Scientist: The target is N-acetylmuramoyl-L-alanine amidase from Paracoccaceae, and the binder is a nanobody.
Target sequence: MIAFPSPNFSDRRGGALPSLIVIHYTAMASSAEARARLCAPEHEVSAHWLVSEAGQAEALVPEALRAWHAGAGAWAGITDVNSHSIGIELANTGSQPFPEPQMAALEDLLRGIMARWQIAPQGVIGHSDMAPLR
Starting binder sequence: QVQLQESGGGLVQAGGSLRLSCAASGSTSIIYIFDWDRQAPGKQRELVATINLDGVAHYADSVKGRFTISRDNAKNTVYLQMNSLKPEDTAVYYCNAVTVDEGQYASKYWGQGTQVTVSS

Predicted complex (target, then binder):
Amino acid sequence: MIAFPSPNFSDRRGGALPSLIVIHYTAMASSAEARARLCAPEHEVSAHWLVSEAGQAEALVPEALRAWHAGAGAWAGITDVNSHSIGIELANTGSQPFPEPQMAALEDLLRGIMARWQIAPQGVIGHSDMAPLR
Amino acid sequence: QVQLQESGGGLVQAGGSLRLSCAASGSTSIIYIFDWDRQAPGKQRELVATINLDGVAHYADSVKGRFTISRDNAKNTVYLQMNSLKPEDTAVYYCNAVTVDEGQYASKYWGQGTQVTVSS
Repeated sequence: MIAFPSPNFSDRRGGALPSLIVIHYTAMASSAEARARLCAPEHEVSAHWLVSEAGQAEALVPEALRAWHAGAGAWAGITDVNSHSIGIELANTGSQPFPEPQMAALEDLLRGIMARWQIAPQGVIGHSDMAPLR
Repeated sequence: QVQLQESGGGLVQAGGSLRLSCAASGSTSIIYIFDWDRQAPGKQRELVATINLDGVAHYADSVKGRFTISRDNAKNTVYLQMNSLKPEDTAVYYCNAVTVDEGQYASKYWGQGTQVTVSS
């Protein structure tokens, strides 16, 4: 685990605690480009974790705090997904398979997060974009 | 334990200015976030302004352009500069602080509040 602190965080609204884990992929050429975007204040986006193609898990925002990864919208009646979730970004162009080391690191990371916050497997959600070559 | 001491509240005429301060003491934990909330009589407590450790600030729409939040990390102190005050800004203003232990556990601390009254 390596820390790359992002300035893009706030307090979770309404005293919310993480009850969801949302998995995204970056749709960018490299983890270094994704890190630069997620850690630049002008982009106003972030995640708690970035997992590189080589399986390096990088901590960007403390899990207790609100990262800015889900945008506007709702899931299962929850309208502020950012306040209720942990966001994980997988470095991938969106047109390549997810490398084995990245998926192994993701599994380890998920087990840790689920144990820390008592999140059941049903609370781990992803977008259809997790499928390679859509 | 973090203790928060607010100051700077009072009575001011509409169009006037006040500067609130809130000093944190009692712990060497890093304060990741300071908030100012307010609660007017008969209303729910609302977030007014927030500032994180890196100086990134956000404001409620009702105060944008009139209020400025800032912090002095060396003094563990947060400020709220309130300009162009309106009677609708009358409320008890609360300072809040958030610390994070080892990236996994947040503790939130509240001040006792300071009254701001804006007369017409």
The structures here are computed, and so is the effect of each sequence change, inferred from how a structure prediction model rates the interface; nothing is measured.

Scientist: The first step is A106M, counting residues straight along each chain. A106 is in the binder's CDR3 and only grazes the target's A64. Does the variant bind more tightly or more loosely than the baseline?

Colleague: Much more loosely, by prediction, so A106 stays. The model no longer settles on a clear placement, so there are no new contacts to read. Methionine is far bulkier than alanine, and perhaps there is little room for it here.

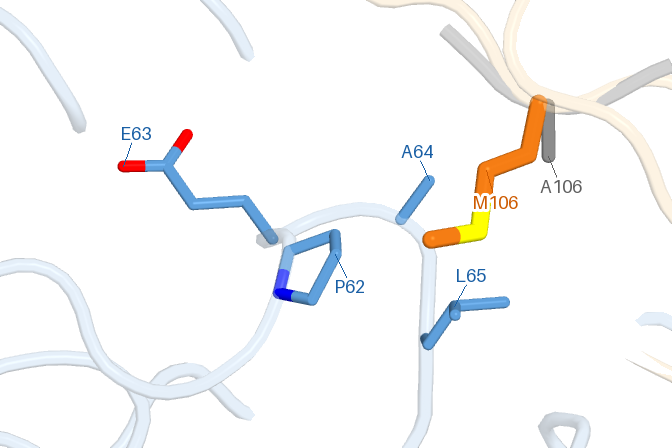
Close-up of A106M laid onto the earlier design's pose, with the old side chain in gray, the new one in orange and the target's P62, E63, A64 and L65 in blue. Only one of the repeated predictions is pictured each time, with dashes for its possible hydrogen bonds; a bond that most other predictions lack is treated as absent in the text.

Scientist: Next is I33P, in CDR1. I33 lies against the target's F9, S10 and D11. How does the mutation change binding?

Colleague: It is predicted to erode it severely, and the baseline keeps I33. Again the complex has no dependable arrangement. Proline is smaller than isoleucine and stiffens the backbone, and either could disturb this contact.

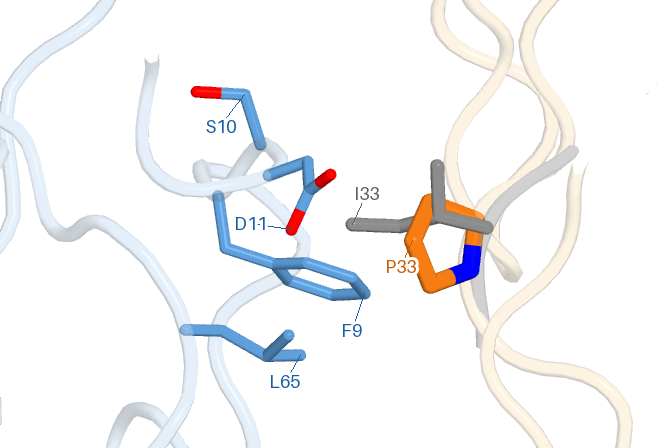
Close-up of I33P laid onto the earlier design's pose, with the target's F9, S10, D11 and L65.

Scientist: Now three mutations together, I33F/V56I/Q104W. I33 has the contacts just described. V56, in CDR2, brushes the target's P7 and W68, and Q104, in CDR3, brushes A64 and W117. How would you characterise the outcome?

Colleague: Strongly impaired binding, as predicted, and none of the three is kept. The interface can't be read with any certainty, so the contacts don't say which mutation is responsible. Two of them bring in large aromatic rings, which may be hard to fit, but that is only a guess.

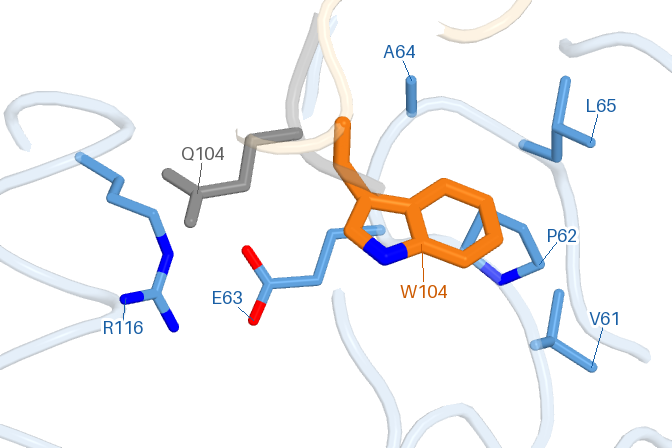
Close-up of Q104W laid onto the earlier design's pose, with the target's V61, P62, E63, A64, L65 and R116.

Scientist: Quick sanity check on H58K/Y105P/A106L: gain, loss or wash? H58, in CDR2, rests against the target's W68, while Y105 and A106, in CDR3, each make slight contact with A64.

Colleague: A large predicted loss, so the baseline is unchanged. The model finds no reliable pose, and the blame can't be divided among the three. A106L does repeat the pattern of A106M, a bigger side chain replacing a small one, so crowding there remains a possibility.

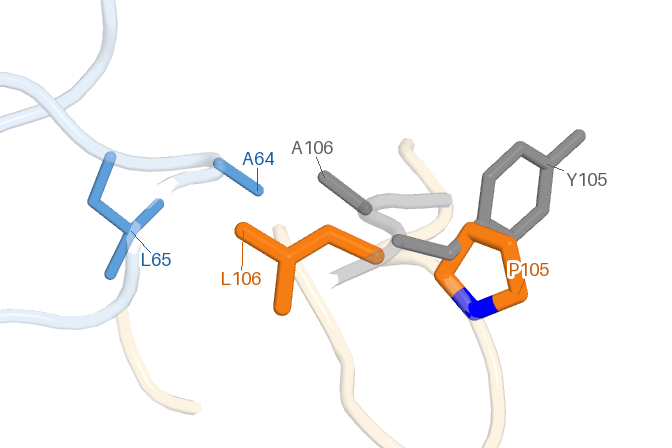
Close-up of Y105P and A106L laid onto the earlier design's pose, with the target's A64 and L65.

Scientist: Y32F removes just one hydroxyl, in CDR1. Y32 sits against the target's F9, P62 and L65. Does the mutation reduce affinity?

Colleague: Yes, it is predicted to reduce it, though the drop is less drastic than in the earlier steps. Y32 stays. The new contacts are too uncertain to describe. Phenylalanine keeps the ring, so the hydroxyl probably matters, but the listed contacts don't show how.

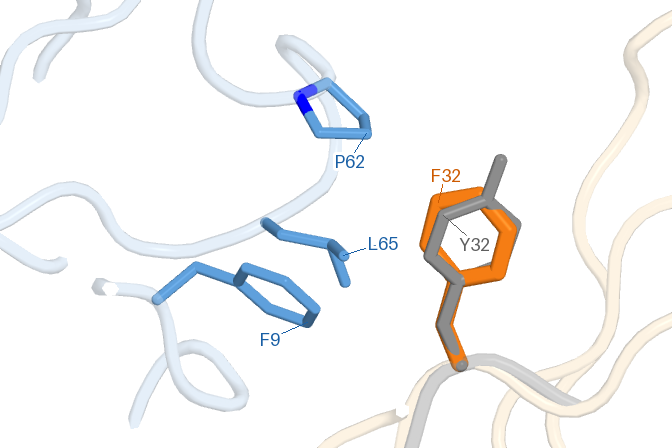
Close-up of Y32F laid onto the earlier design's pose, with the target's F9, P62 and L65.

Scientist: V98A/V100I/G103R changes three CDR3 positions. V98 lightly touches the target's D11 and L65, V100 lies against L65, and G103 has no lasting contact. I'm worried this might wreck binding. Should I be?

Colleague: Yes, binding is predicted to worsen greatly, and all three are dropped. No trustworthy pose comes out. One side chain shrinks, one changes shape and one gains a charge, and nothing here separates their effects.

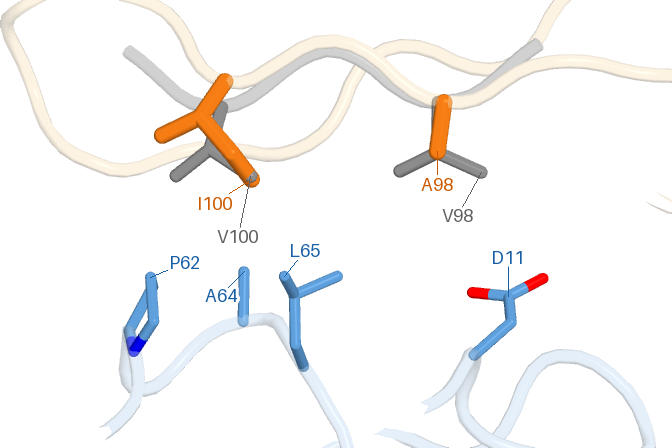
Close-up of V98A and V100I, with the target's D11, P62, A64 and L65.

Scientist: The next step is V56I/H58K/K108R. V56 brushes P7 and W68 on the target, H58 rests against W68, and K108, in CDR3, forms a salt bridge with D11. Is the result tighter or looser than the baseline?

Colleague: Tighter, by prediction, so all three mutations join the baseline. I56 now sits firmly against P7 and W68, and R108 keeps the salt bridge with D11. K58 has no steady contact in this model, while the unchanged V100 gains one with A64. The larger I56 may cover more of the target's surface, but the three came together, so none can claim the gain.

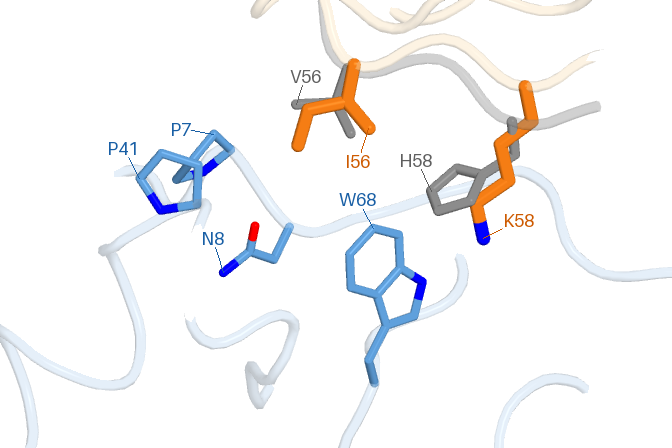
Close-up of V56I and H58K, with the target's P7, N8, P41 and W68.

Scientist: Back to CDR1 with I33Q, on the new baseline. I33 still lies against the target's F9, S10 and D11. What does glutamine do to binding?

Colleague: It is predicted to erode it heavily, so I33 remains. The model gives no firm placement. Glutamine is polar where isoleucine is greasy, which probably suits the contact with F9 less well.

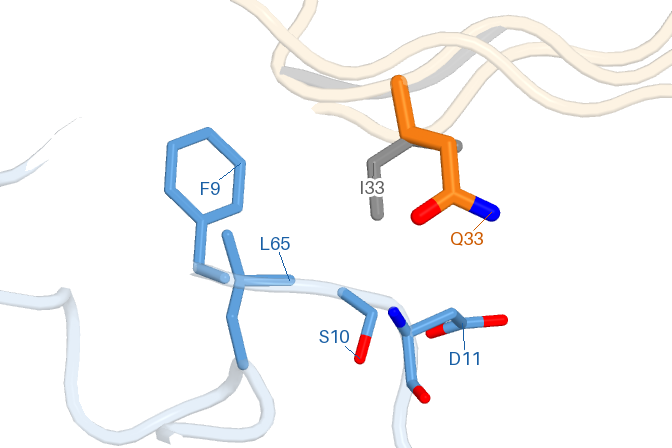
Close-up of I33Q laid onto the earlier design's pose, with the target's F9, S10, D11 and L65.

Scientist: Y32F comes up again, now on the improved baseline. Y32 has the same neighbours on the target, F9, P62 and L65. How does it turn out?

Colleague: Badly impaired binding, as predicted, a bigger drop than on the starting design. Y32 is kept. The contacts can't be read reliably this time either. Losing the hydroxyl is the only chemical change, so it seems to count in both backgrounds, for reasons the contacts leave open.

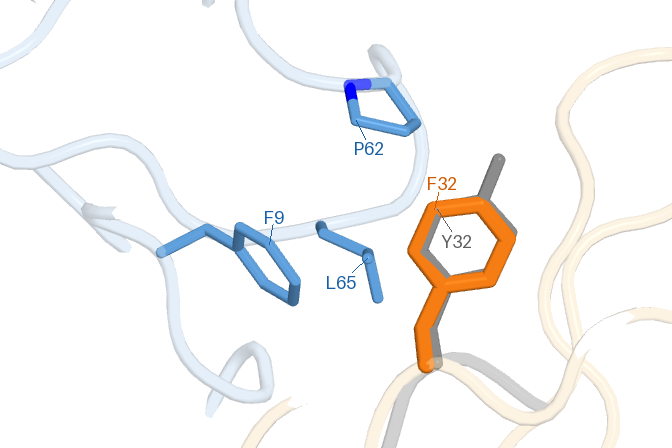
Close-up of Y32F, with the target's F9, P62 and L65.

Scientist: N52Y is in CDR2. The side chain of N52 hydrogen-bonds to the backbone of the target's P7 and F9, and it also rests against F9. Gain, loss or wash?

Colleague: Loss, and a large one by prediction, so N52 stays. No clear pose emerges. Tyrosine is much bulkier than asparagine and lacks its amide, so it may not be able to take over those hydrogen bonds.

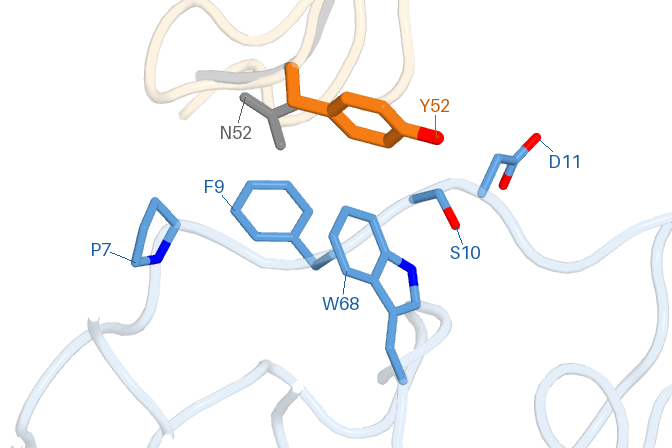
Close-up of N52Y laid onto the earlier design's pose, with the target's P7, F9, S10, D11 and W68.

Scientist: And N52R, at the same position with the same contacts at stake? Does it lower the affinity?

Colleague: Yes, the predicted drop is again large, and the baseline holds. The arrangement is too uncertain to interpret. Arginine can hydrogen-bond, so polarity alone doesn't seem to be enough. Like tyrosine it is much larger than asparagine, and size may be the shared problem.

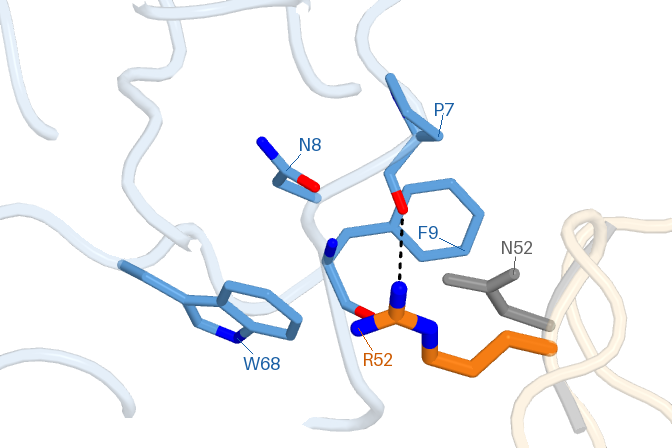
Close-up of N52R, with the target's P7, N8, F9 and W68.

Scientist: D54F, also in CDR2, swaps a charged side chain for an aromatic one. D54 lies against the target's P7. I'm worried it might wreck binding. Should I be?

Colleague: No, it is predicted to enhance it, and F54 enters the baseline. F54 keeps the contact with P7 and adds one with F9, while V100 loses its contact with A64. A large nonpolar ring probably suits P7 and F9 better than a negative charge does.

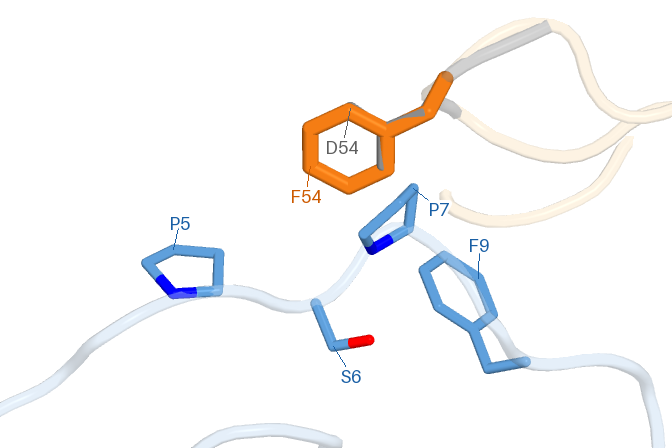
Close-up of D54F, with the target's P5, S6, P7 and F9.

Scientist: Next door is L53I. L53 just touches the target's F9. Is binding tighter or looser?

Colleague: Tighter, by prediction, so I53 is carried forward. I53 touches F9 as lightly as L53 did. The two side chains are equally greasy and differ only in branching, and the contacts don't explain the gain.

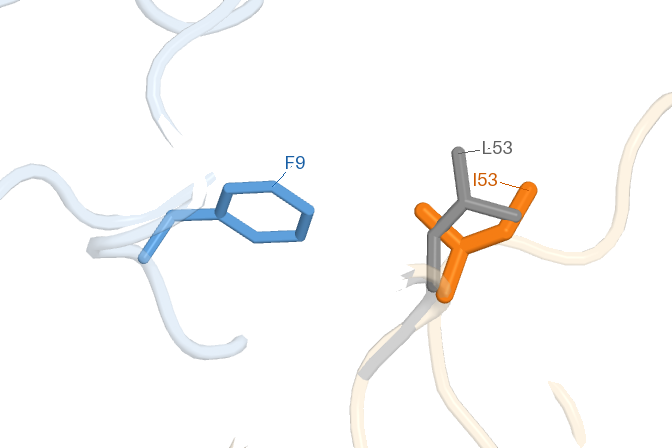
Close-up of L53I, with the target's F9.

Scientist: Now I53L/I56V/R108L, which undoes two accepted mutations and removes a charge. I53 grazes F9 on the target, I56 rests against P7, and R108 pairs with D11 while sitting near the like-charged R13. How does binding change?

Colleague: It is predicted to erode sharply, so I53, I56 and R108 stay. L53 still grazes F9 and V56 still meets P7, but L108 has no steady contact. An uncharged leucine can't form a salt bridge with D11. That is the clearest difference, though the other two mutations may contribute.

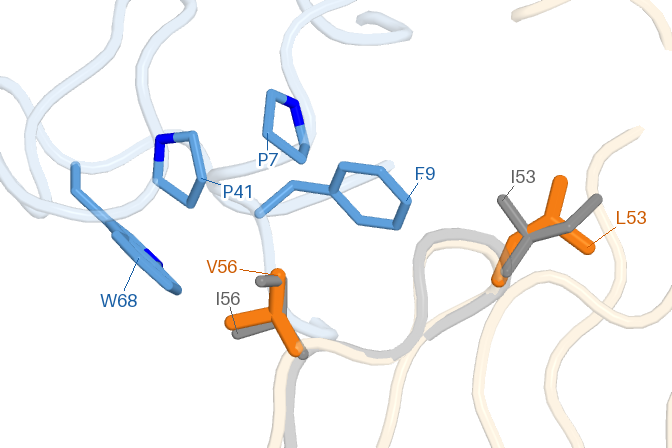
Close-up of I53L and I56V, with the target's P7, F9, P41 and W68.

Scientist: Last, F54V. F54 sits against the target's P7 and F9. What is the outcome?

Colleague: Severely impaired binding, as predicted, so F54 stays. V54 still meets P7 but no longer F9, probably because valine is smaller and has no ring. Elsewhere, the binder's D35 and D37 lose their salt bridges with the target's R13, and L47 loses its contact there. Two new hydrogen bonds, from Q104's backbone to the backbone of A64 and from Y105's side chain to the backbone of R116, evidently don't make up for that.

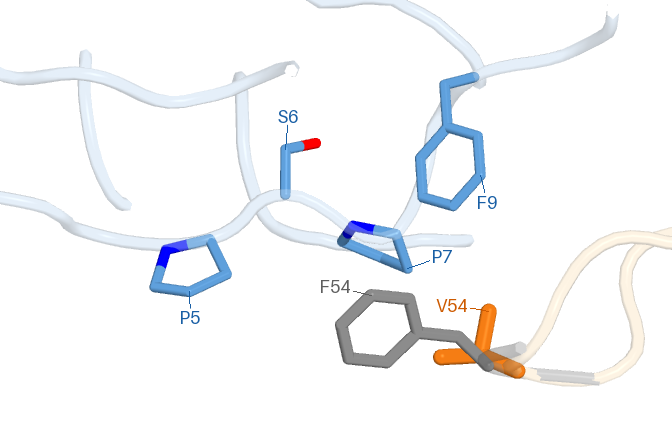
Close-up of F54V, with the target's P5, S6, P7 and F9.

Scientist: So which design ends up on top?

Colleague: The baseline that already carried L53I, D54F, V56I, H58K and K108R. It is predicted to be far better than the starting design, with a confident interface.
Final binder sequence: QVQLQESGGGLVQAGGSLRLSCAASGSTSIIYIFDWDRQAPGKQRELVATINIFGIAKYADSVKGRFTISRDNAKNTVYLQMNSLKPEDTAVYYCNAVTVDEGQYASRYWGQGTQVTVSS

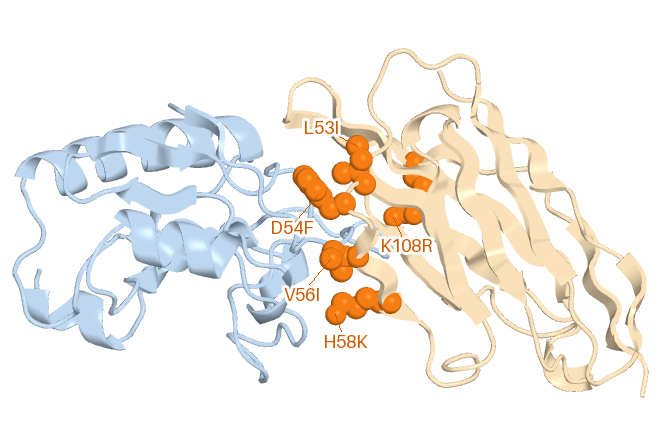
The whole final complex, with the target in pale blue, the binder in pale orange and the side chains that differ from the start as orange spheres.

Scientist: What does this target want from a binder, then?

Colleague: The predictions favor a greasy CDR1 and CDR2 surface against the target's P7 and F9, framed by charges that match D11 and R13. At 33, keep isoleucine: proline and glutamine each fail alone, and phenylalanine fails in a group. At 32, keep tyrosine, hydroxyl included. At 52, keep the compact, hydrogen-bonding asparagine and avoid bulk.

Scientist: And the positions that did change?

Colleague: At 54, a large aromatic is favored over both aspartate and valine. At 53, isoleucine is modestly supported, without a visible cause. At 108, a positive charge facing D11 looks valuable, though leucine was tried only alongside other mutations. Isoleucine at 56 and lysine at 58 are less certain, since each appears in both a favored and a disfavored group. K58 does lie against W68 in the final model.

Scientist: What about the rest of CDR3, and R13?

Colleague: Keep 106 small, since methionine fails there alone and leucine fails in a group. V100 rests against L65 and is best left alone, though it was changed only within a group. D35 and D37 pair with R13 in the final model, so their negative charges look worth keeping, but neither was mutated.